Side-chain requirements of a minibinder against a flavin reductase-like protein

The site on this flavin reductase-like domain-containing protein from Hyphomicrobiales posed a mixed chemical problem. Its strands offered backbone hydrogen-bonding groups among nonpolar side chains, with polar and charged residues close by, so a binder had to cover greasy surface without leaving polar groups unpaired.

Target sequence: MGCFATGVTVVTTHFEGQDYGMTCNSFNTVSLDPAMVLWSIRKASSSHDAFANAKGYTVNILAAEQADAAMRFTKGAHADRFAEVEVRRLESGRLILPEASAWFDCDINQIVSAGDHDILIGRVRAFASGEKMPLTYIGGKFVTLG

Starting minibinder, 71 residues: RFEYDVEQRQDGDRLYVTVRKREDGSVVFAEELPYSDDEDAPNAYDGFLIMLEFDEDGRVVRSAVADAYRN

Modelled complex:
């Protein structure tokens, strides 16, 4: 397996009037137009019930300038994670980060239970990609490629 | 416009995720991930994200795999 620069993402959902978000890292590619998304979450996660009972989720490939956002979505109360983060609410009712390098809005159409995880199978309903460089995570540090 | 089935199987500290085209059962994507439900294991993750791009024949032409942070 080659070692490539990997992108950092934030996954969001909206459930029962509240927004939830979690940071993910270690993408193998930055140029992707997906039709299907599989997102796995531990049942013990503080976000699990919201994501598992919501109608969908967004995936936001963070831009190089968004290291603070990446850190905010690793911890803290869910409402606080979105404080001072620029967001846009889509017609689905879910939030995207408009400054992201790319975002994808997904509807869940299948859930597969996997022990203490659920896999939330989504179909992409809308997306956007821009020209910003993605935020990269190498050796436990956020770095900018240029 | 193809329909797909997703299967997963855990074997020790590995998770095997398989995506099959429903119409003929053919495998279009298979990935072996480091994964453990033992919270003390060094490869325990909160989950993963897999994104798949398909061609007009329903084959995967690009994919991305990411590990979720432990929450």
């Amino acid at each position: 397996m080659g070692c490539f620069a990997t992108g950092v993402t934030v996954v969001t959902t909206h459930f029962e009037g509240q927004d939830y978000g979690m940071t993910c890292n270690s993408f193998n590619t930055v140029s992707l137009d997906p039709a299907m998304v599989l997102w796995s979450i531990r049942k013990a996660s503080s976000s699990h019930d919201a994501f598992a009972n919501a109608k969908g989720y967004t995936v936001n490939i963070l831009a190089a300038e968004q290291a603070d956002a990446a850190m905010r979505f690793t911890k803290g109360a869910h409402a606080d994670r979105f404080a001072e983060v620029e967001v846009r609410r889509l017609e689905s009712g879910r939030l995207i980060l408009p400054e992201a390098s790319a975002w994808f809005d997904c509807d869940i159409n299948q859930i597969v239970s996997a022990g203490d995880h659920d896999i939330l199978i989504g179909r992409v309903r809308a997306f956007a990609s821009g020209e910003k460089m993605p935020l990269t995570y190498i050796g436990g540090k956020f770095v900018t490629l240029g | 416009r193809f329909e797909y089935d997703v299967e997963q199987r855990q074997d020790g500290d590995r998770l095997y995720v398989t995506v099959r085209k429903r119409e003929d059962g053919s495998v279009v994507f298979a990935e072996e991930l480091p994964y453990s439900d033992d919270e003390d294991a060094p490869n325990a993750y909160d989950g993963f994200l897999i994104m798949l791009e398909f061609d007009e024949d329903g084959r995967v032409v690009r994919s991305a795999v990411a590990d979720a942070y432990r929450n």

All structures and outcomes described here were computed predictions, and binding was never measured. In the starting model, the binder's fourth strand paired with the target backbone at A35, M36, L38, S40 and R42, while its first and fifth strands supplied further contacts. A script chose each edit and applied it to the running best.

1. Binder edit F48D came out far behind the starting design in the prediction. In the fourth strand, F48 had paired its backbone with target S40 and rested against S40 and I119. The aspartate variant could not be placed reliably, possibly because a charge is costly to bury beside nonpolar surface.

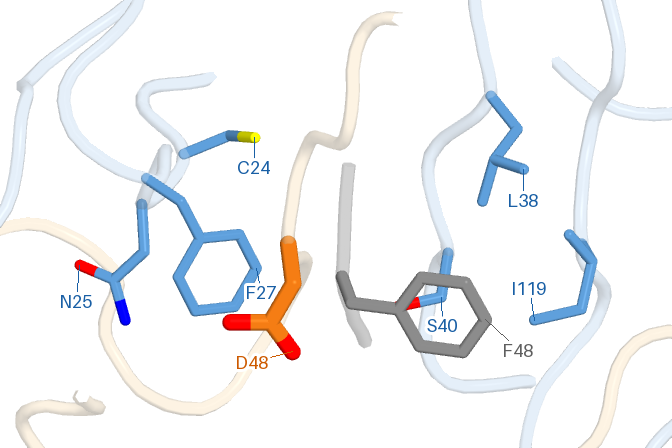
Binder edit F48D near target F27, L38, S40 and I119, with the old side chain gray, the new one orange and target residues blue. These views use one predicted model apiece and draw its polar contacts as dashes; only those that persist from model to model count as bonds in the text.

2. L52Y was predicted to be severely damaging. Also in the fourth strand, L52 had formed backbone hydrogen bonds with target A35 and M36 and leaned on M36. No dependable binding arrangement emerged with tyrosine, whose larger, polar-tipped ring may not have fitted.

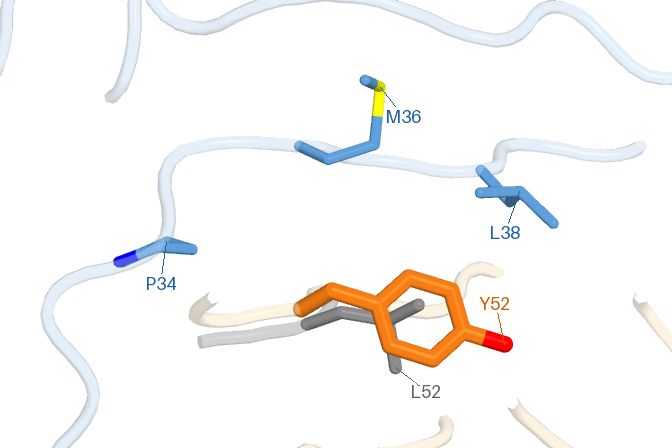
L52Y beside target P34, M36 and L38.

3. E56D ranked far better and became the running best. Neither acid at this loop position made a lasting contact with the target. Elsewhere, binder F48 gained packing against target L38, while binder Y35 and M51 lost packing on target H117 and L32, respectively, and binder D67 lost its backbone pairing with target N25. These changes did not explain so large a gain.

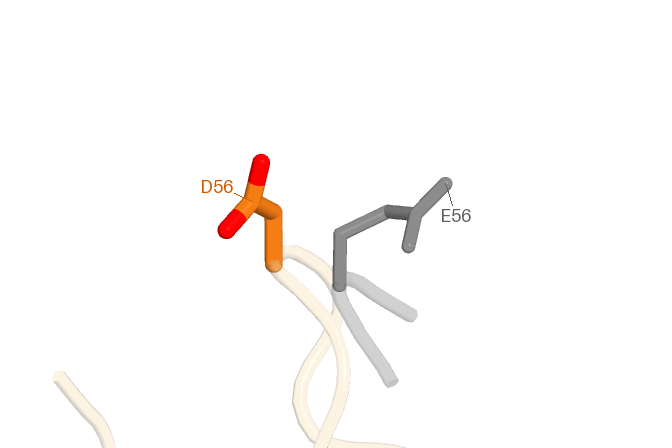
E56D, with no target residue near enough to be drawn.

4. G47L ranked far worse than the running best. This fourth-strand glycine had only grazed target S40 and H117, and with leucine the binder's placement became uncertain. There was probably little room for a branched side chain beside the paired strands.

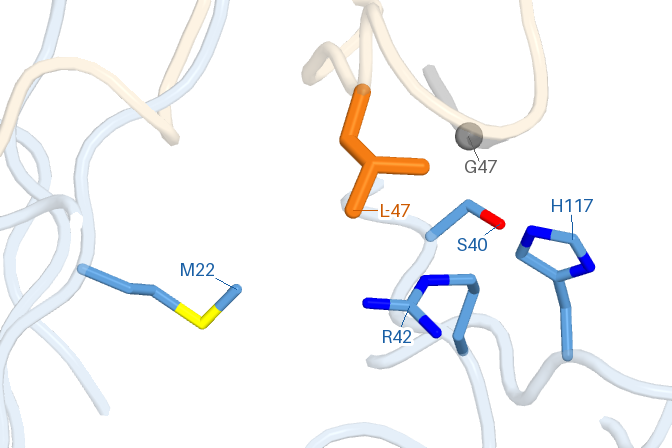
G47L laid onto the earlier design's pose, with target M22, S40, R42 and H117.

5. The prediction put V6S far behind. From the first strand, V6 had nestled against target L38 and I121, whereas the serine variant yielded no trustworthy complex. A small polar group was presumably a poor match for those two aliphatic side chains.

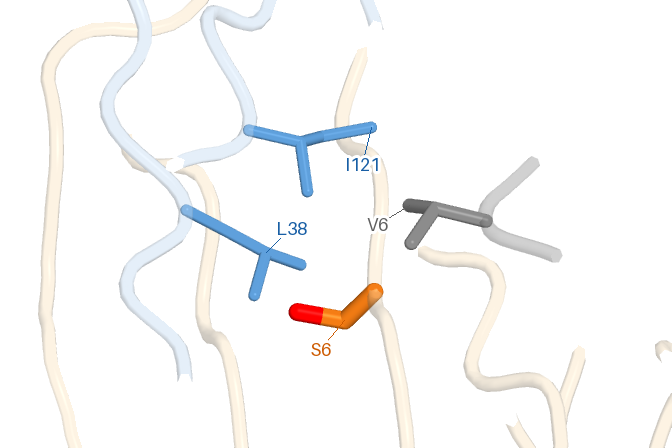
V6S overlaid on the earlier design's pose, with target L38 and I121.

6. E53D ranked worse. The fourth-strand glutamate had lain against target L32 and D33 and hydrogen-bonded to the D33 backbone, despite their like charges. Aspartate kept the bond and packing at D33 but no longer reached L32, and binder D46 lost a hydrogen bond to target H117. Binder Y35 and M51 regained their earlier packing, but glutamate's extra length appeared to matter more.

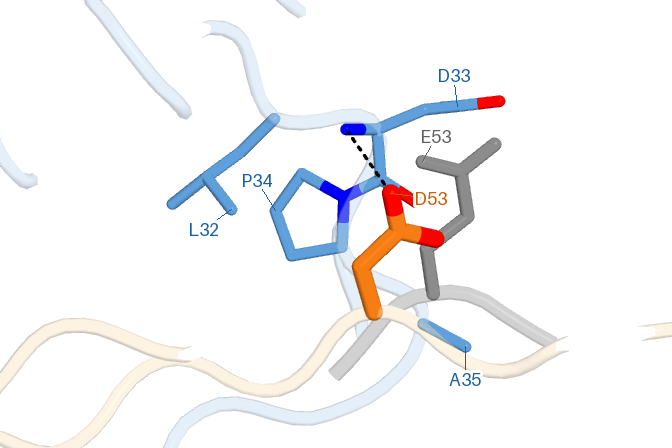
E53D alongside target L32, D33, P34 and A35.

7. F48W was predicted to be tolerated, ranking about level, and was not kept. Phenylalanine had touched target L38, S40 and I119; tryptophan retained only the packing and backbone pairing with S40. The binder shifted, bringing its V6 onto target I119 and its Q8 into a hydrogen bond with target S40, while its D46 lost a salt bridge to target R42. Gains and losses may have cancelled.

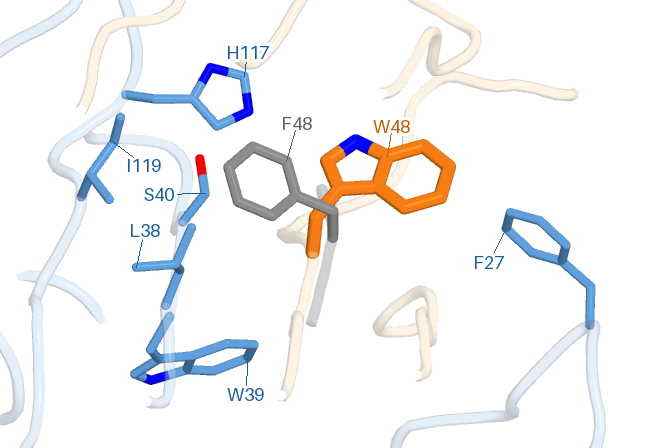
F48W among target F27, L38, W39, S40, H117 and I119.

8. I50L came out far behind in the prediction. Both isomers paired the fourth-strand backbone with target L38, and leucine added packing there. However, the binder moved: its L52 lost contact with target L38, and its D37 and R70 approached the like-charged target D116 and R42, respectively. Relocating the side-chain branch may have disturbed the seating of the strand.

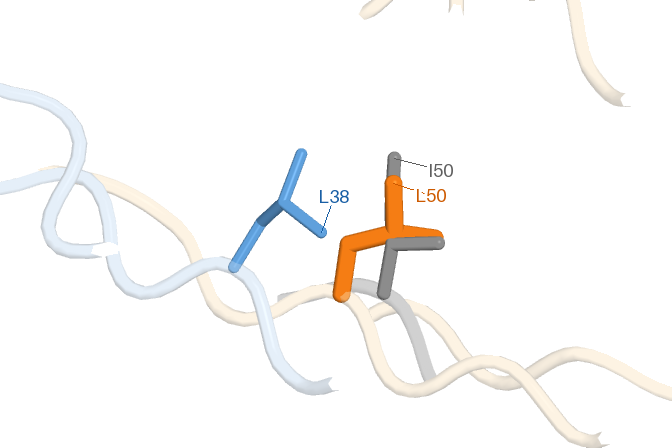
I50L next to target L38.

9. V6M was predicted to be highly damaging. Where valine had fitted against target L38 and I121, methionine left the binder without a well-defined position. Together with the serine result, this suggested a need for compact shape as well as nonpolar character.

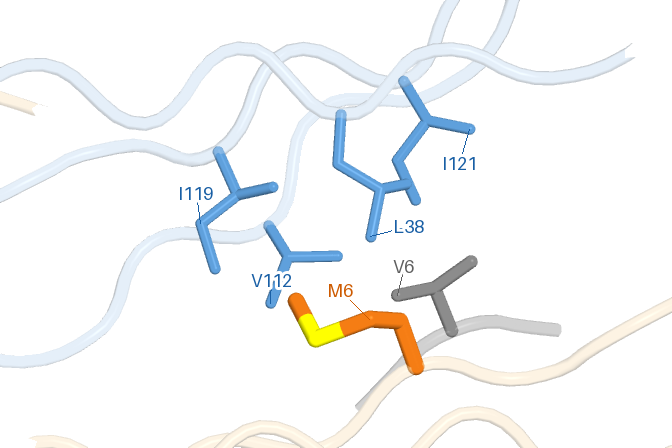
V6M facing target L38, V112, I119 and I121.

10. A66L, in the fifth strand, ranked far worse. Alanine had sat against target S26 and F27, whereas leucine met T9 and S26 in a displaced complex. Binder L49 and M51 also lost their contacts with target F27, and binder F48 left target L38. The added bulk seemed to lever the binder away from the F27 ring.

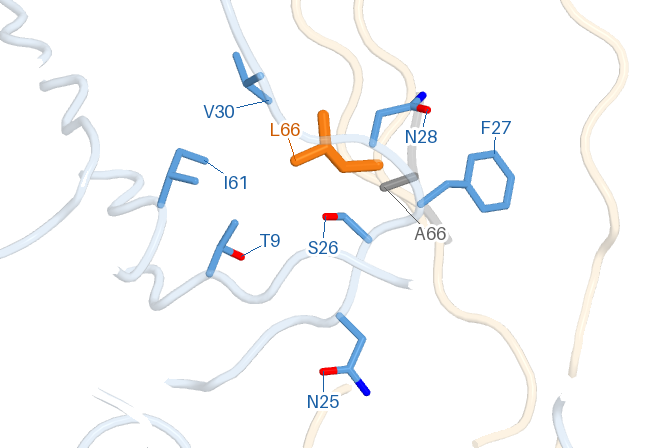
A66L near target T9, N25, S26 and F27.

11. With F48L the ranking was essentially unchanged, and the running best stood. Leucine preserved the backbone pairing with target S40 but gave up phenylalanine's packing on L38, S40 and I119. As with tryptophan, the binder shifted and its V6 and Q8 gained contacts. The three substitutions implied that nonpolar character mattered more here than an aromatic ring.

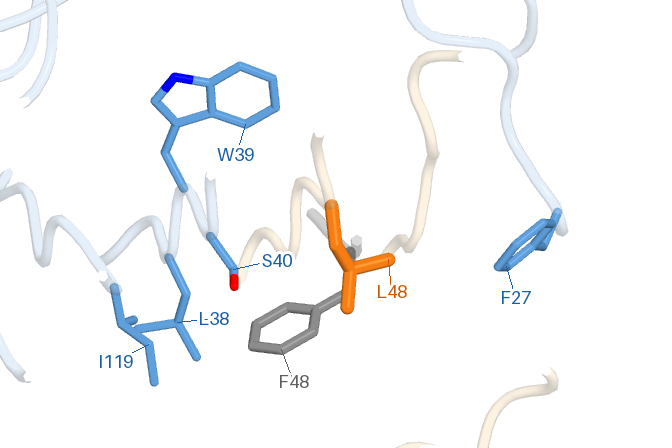
F48L with target F27, L38, W39, S40 and I119.

12. G47R came out behind in the prediction. Arginine reached target W39, whereas glycine had merely brushed target S40 and H117, yet the new contact brought no net benefit. Both replacements were consistent with a cramped position, which flexible arginine may have strained less than leucine.

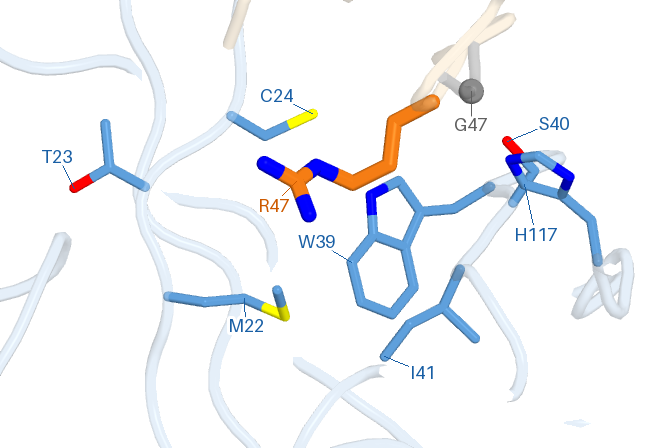
G47R near target W39, S40, I41 and H117.

13. D67F was predicted to be advantageous and joined E56D in the running best. In the fifth strand, D67 had made a hydrogen bond from its backbone to target N25. Phenylalanine paired backbone to backbone with N25 and lay against both N25 and F27. As the binder resettled, its L33 reached target F27, its V6 reached target I119 and its Q8 bonded to target S40, although its D46 and F48 lost some contacts. Covering the target's aromatic ring with nonpolar surface plausibly contributed to the gain.

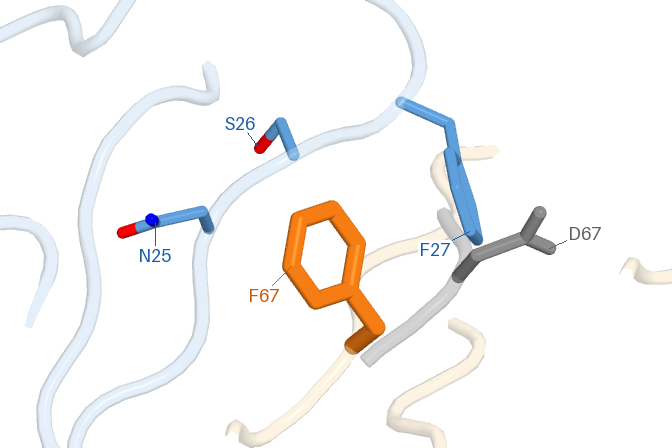
D67F beside target N25, S26 and F27.

14. R22I ranked about the same as the new running best and was not carried forward. The loop arginine had only skimmed target Q110, and isoleucine made no persistent contact. Binder A64 lost its packing on target T6 and L32 at no evident cost. Position 22 appeared to be peripheral.

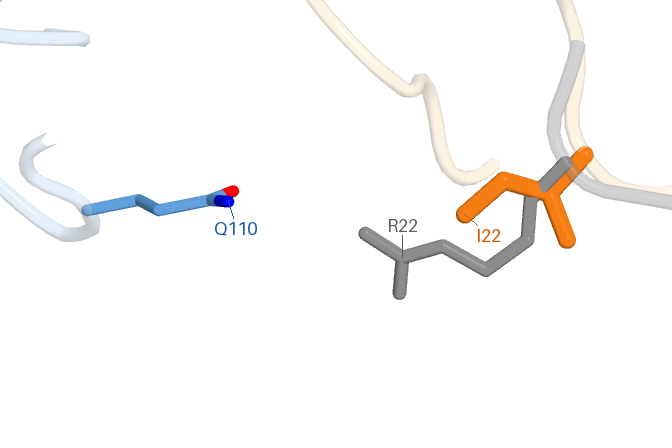
R22I with target Q110.

15. R62L ranked worse. The fifth-strand arginine had stretched along target V30 and L32, while leucine touched S31 instead. Despite some new contacts elsewhere, binder L33, P34 and Y45 all lost their packing on target F27. As in trial 10, poorer coverage of that ring was a possible cause.

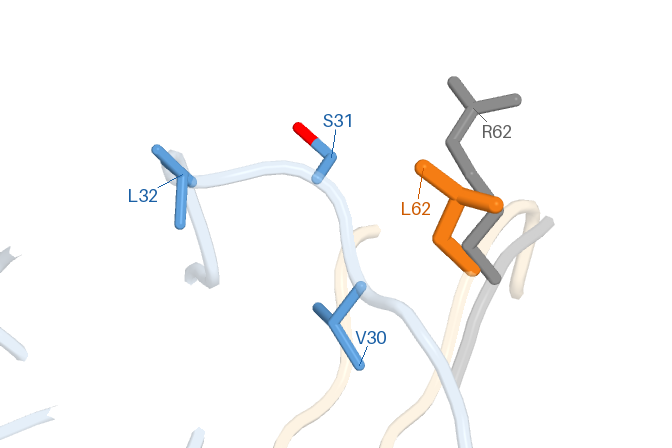
R62L alongside target V30, S31 and L32.

16. L52V fell far behind in the prediction. Valine kept leucine's backbone bonds to target A35 and M36 and its packing on M36, so local contacts did not explain the drop. The binder shifted, however, and its first strand gained hydrogen bonds to target N109 and Q110, while its V6 left target L38 and I121 and its Q8 lost the bond to target S40. Given the tyrosine result, leucine's particular shape may have helped to seat the binder.

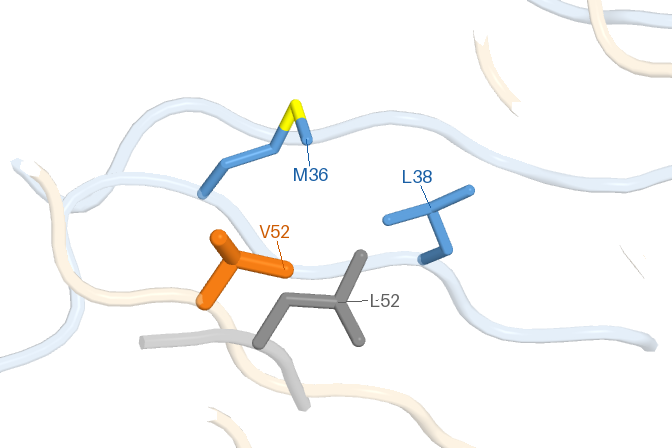
L52V next to target M36 and L38.

The overall best design, from trial 13, carried E56D and D67F. It ranked far better than the start, and its interface was predicted with confidence.

Final sequence: RFEYDVEQRQDGDRLYVTVRKREDGSVVFAEELPYSDDEDAPNAYDGFLIMLEFDDDGRVVRSAVAFAYRN

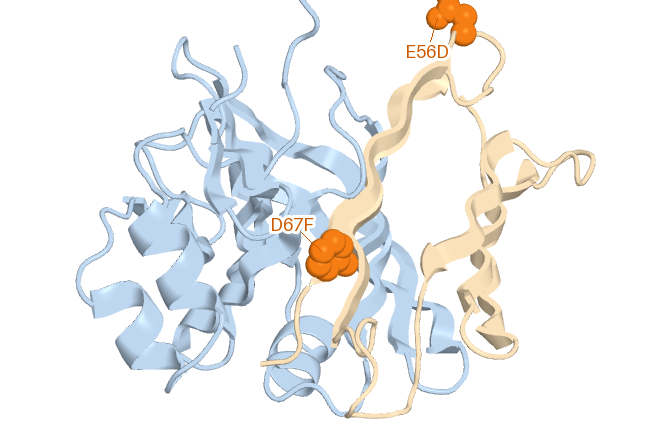
The whole final complex, with the target pale blue, the binder pale orange and the side chains changed by E56D and D67F as orange spheres.

Overall, the predictions favored a binder built on backbone pairing: binder D46, F48, I50 and L52 along the target segment from A35 to R42, and binder V65 and F67 with target F27 and N25. Binder L49 and M51 added nonpolar packing around target V37, and several side chains, including F67, covered target F27.

Among the binder residues tried, the predictions preferred compact valine at 6, glycine at 47, isoleucine at 50, leucine at 52, alanine at 66 and phenylalanine at 67, with the longer glutamate and arginine at 53 and 62. Position 48 accepted different large nonpolar side chains, and aspartate was favored at 56 for no reason evident in the contacts. They argued against an acid at 48, added bulk at 47 or 66, edits that uncovered target F27, and even conservative changes of shape at 6, 50 and 52.